The target is an immunity protein from Enterobacterales.

Target sequence: MINFKEMIERESVENILLYLAPLRSFPDIDNMFVRYKFEIIEKGLLYPAYANLLKGGMFIEDEKGHTRKGPNWKEPEFVTKKKYGIE

Starting minibinder: MTVEEMKAVAQEFFDVLAGYRGEPGRAESDLETVEQILSTIAELQELAKEVEDEEERADIQELLRKIAGFARYRLELIRILLAKLAQ

The two are predicted to dock like this:
Amino acid sequence: MINFKEMIERESVENILLYLAPLRSFPDIDNMFVRYKFEIIEKGLLYPAYANLLKGGMFIEDEKGHTRKGPNWKEPEFVTKKKYGIE
Amino acid sequence: MTVEEMKAVAQEFFDVLAGYRGEPGRAESDLETVEQILSTIAELQELAKEVEDEEERADIQELLRKIAGFARYRLELIRILLAKLAQ
């Protein structure tokens, strides 16, 4: 079972997005930040971080607007190390 | 309007904003809802200035500021979705 609370509290916004954006809708990720780290939402930092990663080629968007891994996407270290219950 | 009533409205708005799912078919309805929330928050912020007790005034002003930030961020997300749907 993944400990999303600990993950979101400890990892950078960019690294969270690299892991979650290909797997969850942006509103779902957004609401996880509402729940676990509201300051990111209040300061409006989440979408700009996503937009920078998209501009940098870490993500691409398909025809339906869903986020997919882009040509420059790299697995964040916390995923490689299987932290927070990631398998 | 009392401070307690303002807090109850703010909680209702928080629950509505947190319930956002990013459904394309609801995007225009969601926009109207969040725009109304922002308009009402602005009215509550003016009413909050008239709260006599300094500690109560500060508390409600901070809460309203947080909800306004949340609502503005939701509005930005909805507008981005609408722009993508128009492409």
């Amino acid at each position: 079972m993944i400990n999303f609370k600990e993950m979101i509290e400890r990892e950078s916004v960019e690294n969270i997005l690299l892991y979650l954006a290909p797997l969850r809708s942006f509103p779902d990720i957004d609401n996880m930040f509402v729940r676990y780290k509201f300051e990111i939402i209040e300061k409006g930092l989440l979408y700009p971080a996503y937009a920078n990663l998209l501009k940098g080629g870490m993500f691409i968007e398909d025809e339906k607007g869903h986020t997919r891994k882009g040509p420059n996407w790299k697995e964040p270290e916390f995923v490689t190390k299987k932290k927070y219950g990631i398998e | 309007m009392t401070v307690e009533e303002m807090k109850a409205v703010a909680q209702e708005f928080f629950d509505v904003l947190a319930g956002y799912r990013g459904e394309p078919g609801r995007a225009e309805s969601d926009l109207e809802t969040v725009e109304q929330i922002l308009s009402t928050i602005a009215e509550l912020q003016e009413l909050a200035k008239e709260v006599e007790d300094e500690e109560e005034r500060a508390d409600i002003q901070e809460l309203l500021r947080k909800i306004a930030g949340f609502a503005r961020y939701r509005l930005e997300l909805i507008r981005i979705l609408l722009a993508k749907l128009a492409q």

Every structure and binding effect described here is computed rather than measured.

## Mutant 1

The starting binder takes three mutations in helix 3: Gly69 to Asn, Phe70 to Val and Arg74 to Asn. This mutant is predicted to associate far less readily than the start, which remains the baseline. Originally, Phe70 rests against the target's hydrophobic Val34, Phe38 and Ile41, while Arg74 forms a salt bridge with target Asp30 and a hydrogen bond with Asn31. Gly69 just grazes target Glu42. The mutant cannot be placed reliably. Lost hydrophobic bulk and lost charge are both plausible causes.

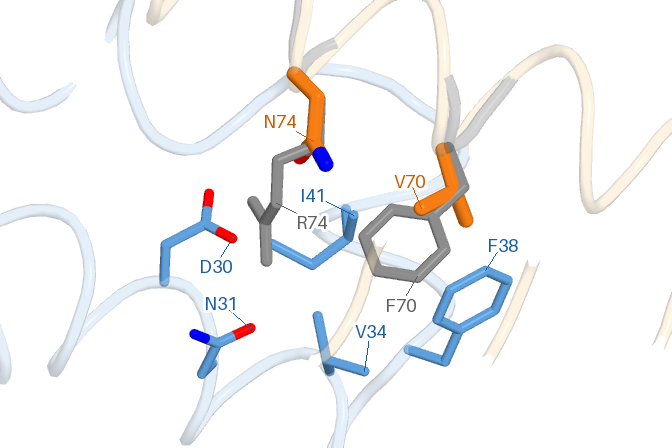
Phe70 to Val and Arg74 to Asn, overlaid on the baseline pose near target Asp30, Asn31, Val34, Phe38 and Ile41, with old side chains gray, new ones orange and target residues blue. Throughout, dashed lines are the polar contacts of just the one model drawn; the text follows the consensus of the predictions, so the two can differ.

## Mutant 2

Arg65 to Phe, in binder helix 3, gives a loss in predicted affinity. The arginine forms a salt bridge with target Glu42, whereas the phenylalanine leaves the binding mode uncertain. An uncharged aromatic ring is probably a poor neighbor for that carboxylate.

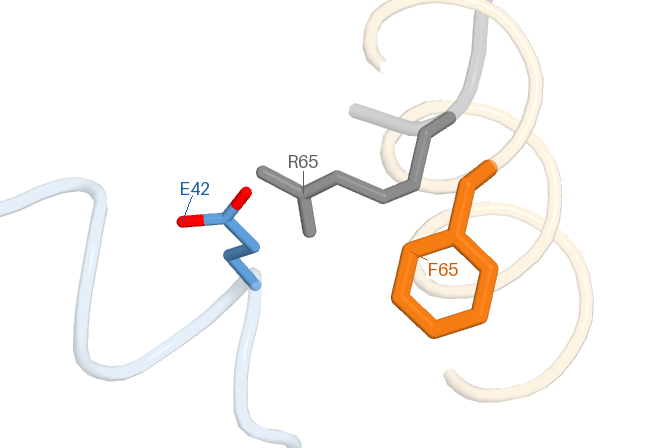
Arg65 to Phe beside target Glu42.

## Mutant 3

Judged against the baseline, Arg65 to Lys confers essentially no change in modelled binding, and Arg65 is retained. The lysine makes no lasting contact with the target, so the bridge to Glu42 is gone, and binder Tyr73 no longer leans on target Asp30. The bridge itself seems dispensable. Taken with mutant 2, this suggests that a flexible, positive side chain near Glu42 is enough.

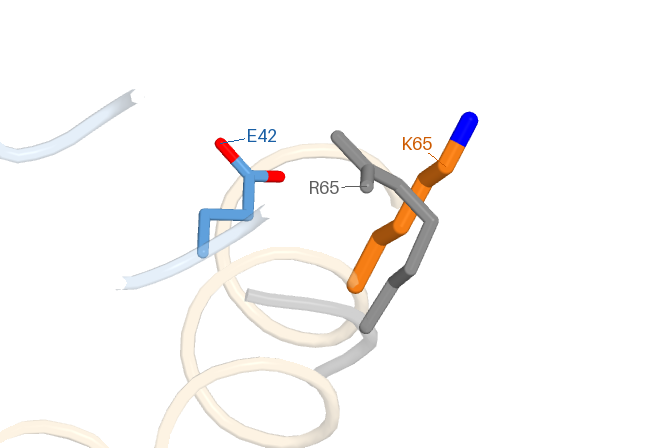
Arg65 to Lys beside target Glu42.

## Mutant 4

With Gly22 to Tyr, in the loop after helix 1, the binder is expected to associate less readily than the baseline. The glycine lies at the fringe of the interface, brushing target Pro27, and no dependable pose emerges with tyrosine. The ring may crowd this edge, or the loop may need backbone angles that only glycine adopts easily.

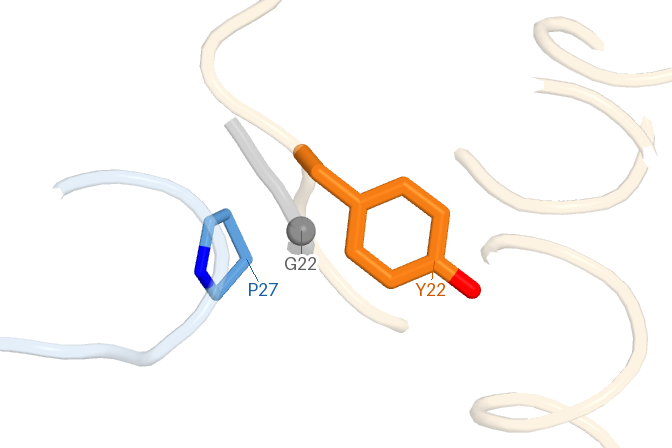
Gly22 to Tyr near target Pro27.

## Mutant 5

Leu47 to Met, in binder helix 2, brings a large gain in predicted affinity and becomes the baseline. Neither side chain stays in touch with the target. Elsewhere, the backbone of binder Ala18 loses its hydrogen bond to target Asn31, and binder Tyr73 stops leaning on Asp30 while still hydrogen bonding to it. The contacts do not explain the gain; the more flexible methionine may alter how the binder's helices settle together.

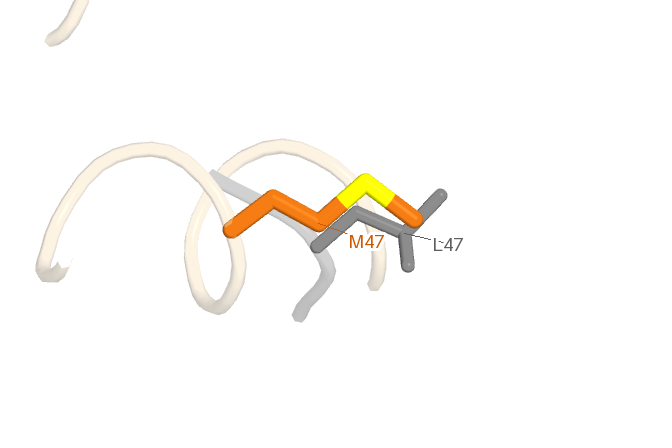
Leu47 to Met, with no target residue close enough to be drawn.

## Mutant 6

Together, Lys66 to Arg, Tyr73 to Asn and Arg74 to Leu confer sharply diminished binding in the model. In the baseline, Lys66 lies along target Glu42 and Arg74 pairs with Asp30. Tyr73 fits against the target's Ile41, Gly44 and Tyr47, and hydrogen bonds to Asp30 and the Tyr47 backbone. The mutant has no trustworthy pose. Asparagine is probably too short to span the tyrosine's site, and leucine cannot form a salt bridge, but their separate costs are unknown.

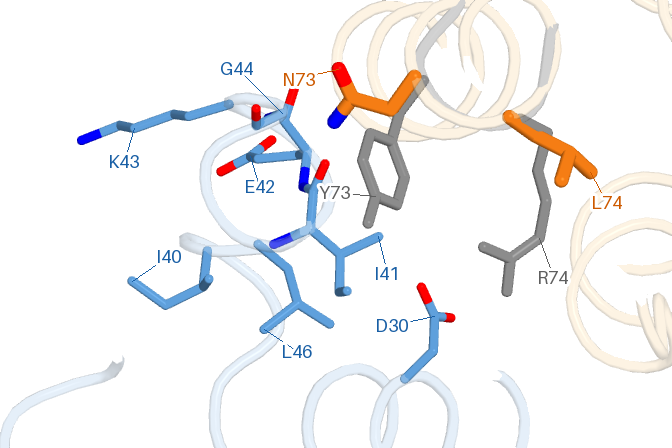
Tyr73 to Asn and Arg74 to Leu, overlaid on the baseline pose near target Asp30, Ile40, Ile41, Glu42, Lys43, Gly44 and Leu46.

## Mutant 7

The binder carrying Lys66 to Leu alone is predicted to associate much less readily than the baseline. Leucine keeps the lysine's contact with target Glu42 and also reaches Phe38. That added hydrophobic contact apparently does not make up for removing a positive charge beside the glutamate, even though the lysine forms no salt bridge.

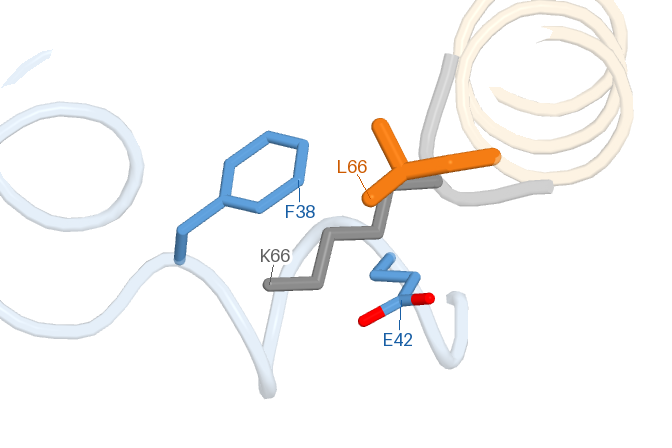
Lys66 to Leu beside target Phe38 and Glu42.

## Mutant 8

Leu77 to Lys, further along helix 3, produces a large loss in computed affinity. The leucine nestles against the target's aromatic Phe26 and Tyr47; with lysine, the binder's placement becomes unreliable. The likely cost is burying a charged amine on a surface suited to a nonpolar side chain.

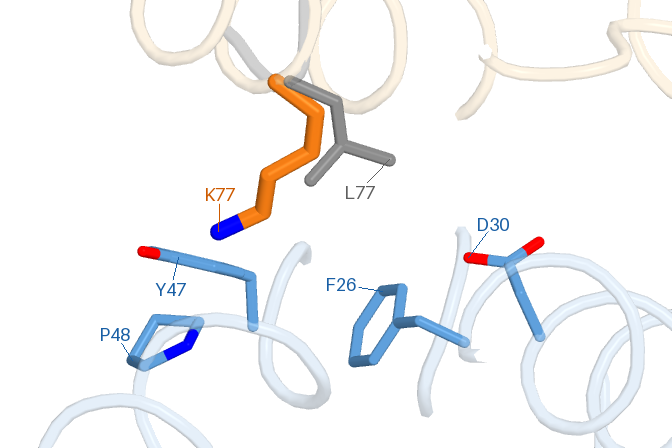
Leu77 to Lys, overlaid on the baseline pose near target Phe26, Asp30, Tyr47 and Pro48.

## Mutant 9

Relative to the baseline, Arg65 to Lys, Gly69 to Tyr and Leu77 to Met confer much weaker predicted binding. No convincing pose remains to show what replaces the Arg65 bridge to target Glu42 or the Leu77 contacts with Phe26 and Tyr47. Lys65 is tolerated on the starting design, so suspicion falls on the other two mutations. Gly69 skims the target's Ile41 and Glu42, where a tyrosine may not fit, although methionine could also contribute.

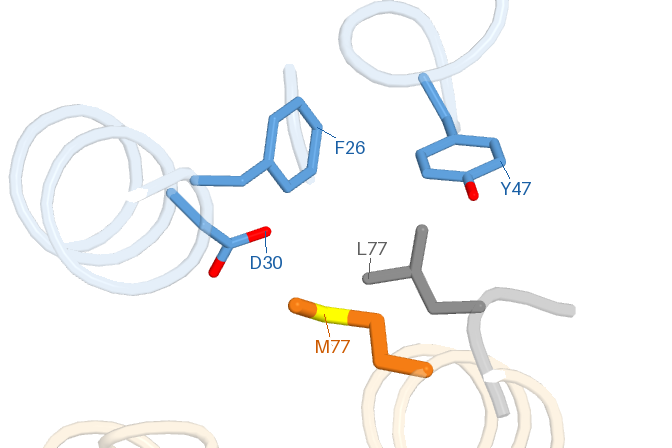
Leu77 to Met near target Phe26, Asp30 and Tyr47.

## Mutant 10

With Tyr73 to His, the binder is expected to associate far less readily than the baseline. Histidine keeps the hydrogen bond to target Asp30 and the contact with Ile41, but loses Gly44 and Tyr47, including the backbone hydrogen bond. Binder Lys66 gains a contact with target Phe38. The tyrosine's value seems to lie in its reach toward Tyr47, which the smaller ring cannot match.

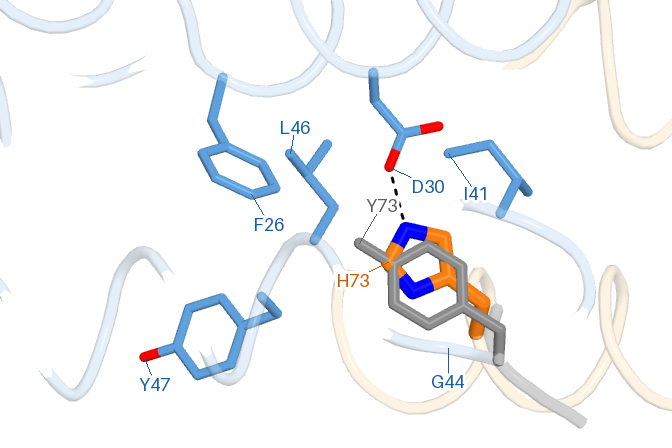
Tyr73 to His among target Phe26, Asp30, Ile41, Gly44, Leu46 and Tyr47.

## Mutant 11

Combining Phe14 to Tyr in helix 1, Arg21 to Phe in the following loop and Gly69 to His gives a steep drop in predicted affinity. Tyr14 meets target Phe38 as the phenylalanine does. Position 21 still grazes target Pro27 but no longer Asn31, and position 69 still grazes Glu42 but no longer Ile41. Binder Tyr73 also slips off the side chain of target Tyr47. The histidine may nudge helix 3 away, but these modest shifts do not single out a cause.

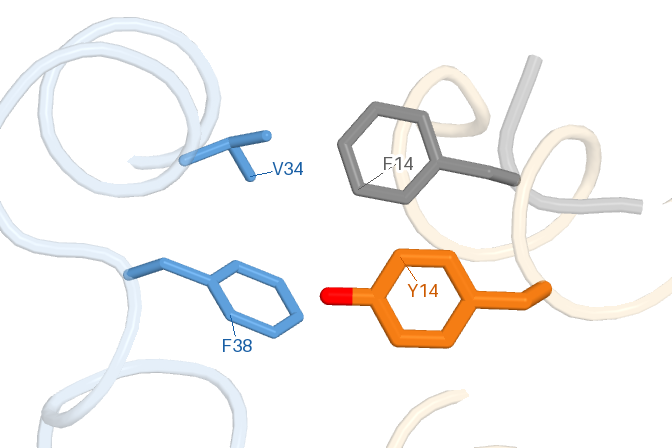
Phe14 to Tyr beside target Val34 and Phe38.

## Mutant 12

Phe70 to Val, now on its own, confers greatly diminished binding in the prediction. The phenylalanine covers the target's Val34, Phe38 and Ile41, and without it the pose is unresolved. Valine is hydrophobic too, but presumably too small to fill this patch, and its branching suits a helix less well. This mutation could by itself account for mutant 1.

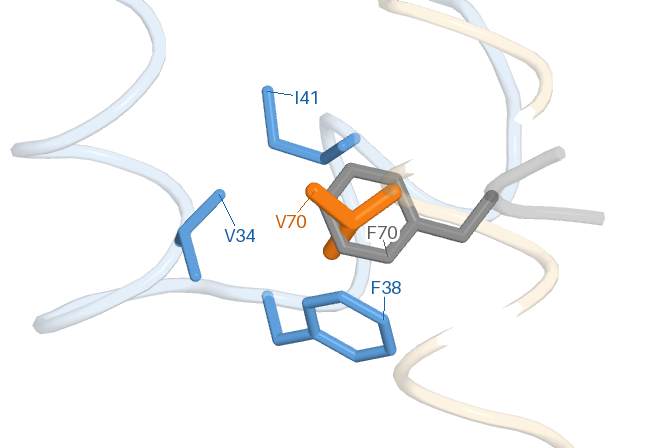
Phe70 to Val beside target Val34, Phe38 and Ile41.

## Mutant 13

The Ile78 to Val mutant, altered in helix 3, is predicted to associate far more readily and becomes the baseline, with Met47 retained. Neither isoleucine nor valine makes sustained contact with the target. Binder Arg21 regains a salt bridge to target Asp28 that is present in the starting design, while Tyr73 gives up its hydrogen bond to Asp30. The effect looks indirect: trimming a methyl group may let the binder settle differently.

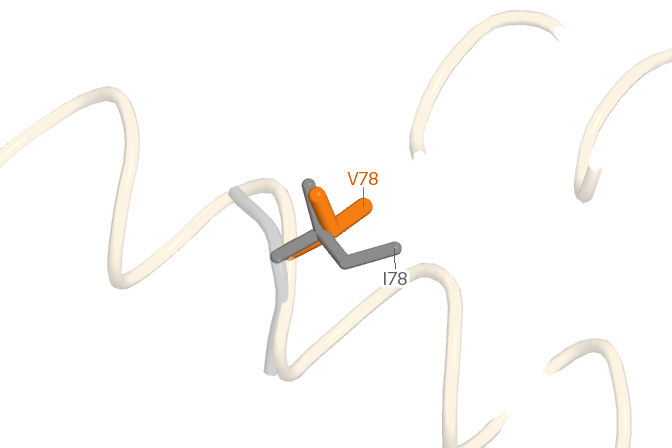
Ile78 to Val, with no target residue close enough to be drawn.

## Mutant 14

Arg21 to Leu, Phe70 to Asn and Tyr73 to Trp together bring a large loss in modelled affinity. The baseline's Arg21 rests on target Pro27 and pairs with Asp28, while its Phe70 and Tyr73 cover the stretch from target Val34 to Tyr47. The mutant finds no credible pose. Leucine removes the charge, asparagine puts a polar group on a hydrophobic patch, and tryptophan lacks the tyrosine's hydroxyl, so any of them could be responsible.

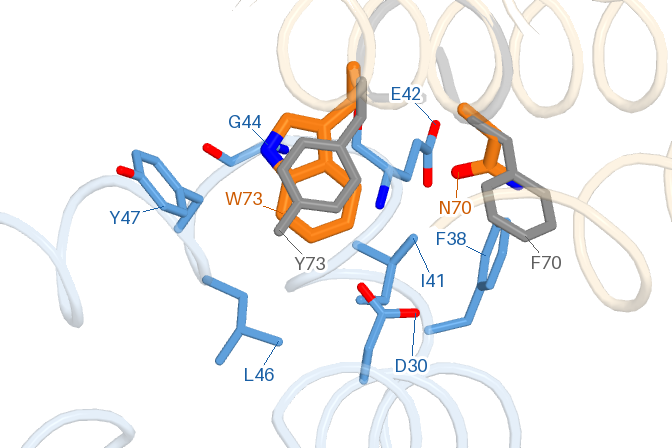
Tyr73 to Trp and Phe70 to Asn, overlaid on the baseline pose near target Asp30, Phe38, Ile41, Glu42, Gly44, Leu46 and Tyr47.

## Mutant 15

Against the baseline, Ile80 to Leu, late in helix 3, confers much weaker computed binding. Both side chains lie against target Tyr47, and they differ only in where they branch. The contacts offer no explanation for so large a drop.

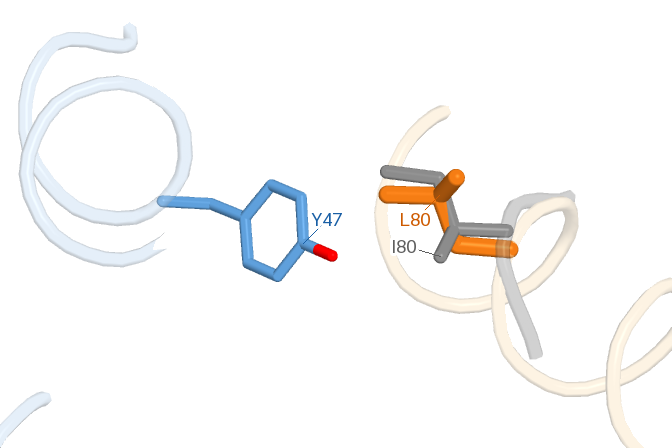
Ile80 to Leu beside target Tyr47.

## Mutant 16

With Lys66 to Ala, Gly69 to Ala and Arg74 to Met, the binder is predicted to associate far less readily than the baseline. The mutations remove the positive charges facing target Glu42 and Asp30, and add a methyl group where glycine sits close to Ile41 and Glu42. The resulting pose is too uncertain to read. Weaker attraction to the acidic residues would agree with mutant 7, though crowding at position 69 is also possible.

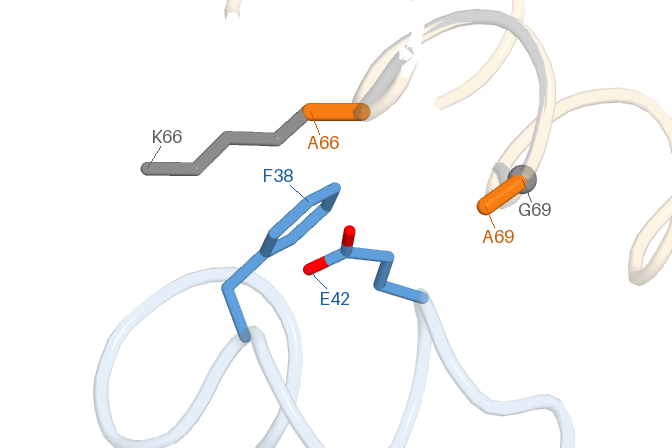
Lys66 to Ala and Gly69 to Ala, overlaid on the baseline pose near target Phe38 and Glu42.

## Mutant 17

Phe13 to Met in helix 1, Lys49 to Glu in helix 2 and Ile80 to Leu give a gain in predicted affinity, and all three are carried forward. Positions 13 and 49 make no persistent target contact before or after. Leu80 keeps the contact with target Tyr47, and the backbone of binder Ala18 recovers its hydrogen bond to target Asn31. Since Leu80 alone does badly on this same baseline, one or both of the other mutations apparently compensate, perhaps through the binder's own fold.

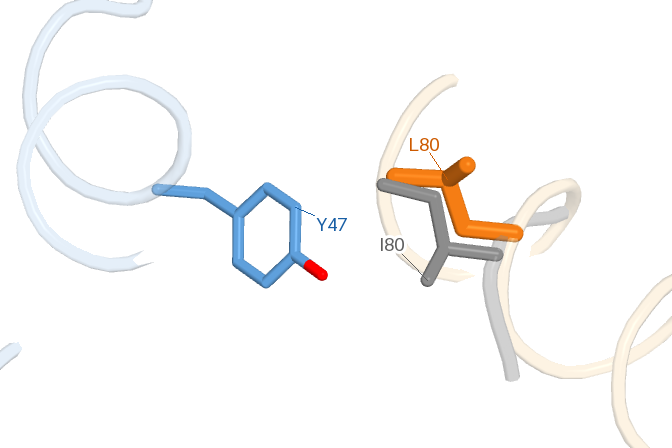
Ile80 to Leu beside target Tyr47, in the triple mutant.

## The resulting design

Mutant 17 is the best design overall, with a confidently modelled interface and far stronger predicted binding than the start. It carries Phe13 to Met, Leu47 to Met, Lys49 to Glu, Ile78 to Val and Ile80 to Leu.

Final sequence: MTVEEMKAVAQEMFDVLAGYRGEPGRAESDLETVEQILSTIAELQEMAEEVEDEEERADIQELLRKIAGFARYRLELVRLLLAKLAQ

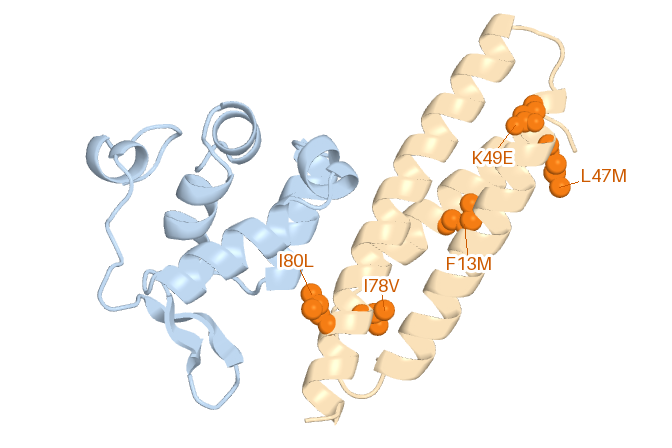
The whole final complex, with the target pale blue, the binder pale orange and side chains that differ from the start as orange spheres.

## What the target wants

The predictions favor a hydrophobic face carried mainly by binder helix 3. Position 70 needs a large nonpolar side chain such as phenylalanine against target Val34, Phe38 and Ile41, with binder Phe14 alongside. Position 73 favors tyrosine, which reaches target Gly44 and Tyr47 and hydrogen bonds to the latter's backbone. Leucine at 77 also covers Tyr47, as does isoleucine or leucine at 80, depending on the rest of the binder.

Around this face, the predictions favor positive side chains near the target's acids: Arg or Lys at 65 and Lys at 66 by Glu42, Arg74 by Asp30, and Arg21 by Asp28. Support for the last two is less direct, since they are replaced only in combinations.

The changes to avoid are smaller side chains at 70 or 73, a charge at 77, hydrophobic replacements at 65 or 66, and a bulky ring at 22. Glycine is also the safest choice at 69, although it is never varied alone. With that surface preserved, the largest predicted gains come from conservative mutations at binder positions 47 and 78, outside the direct contacts.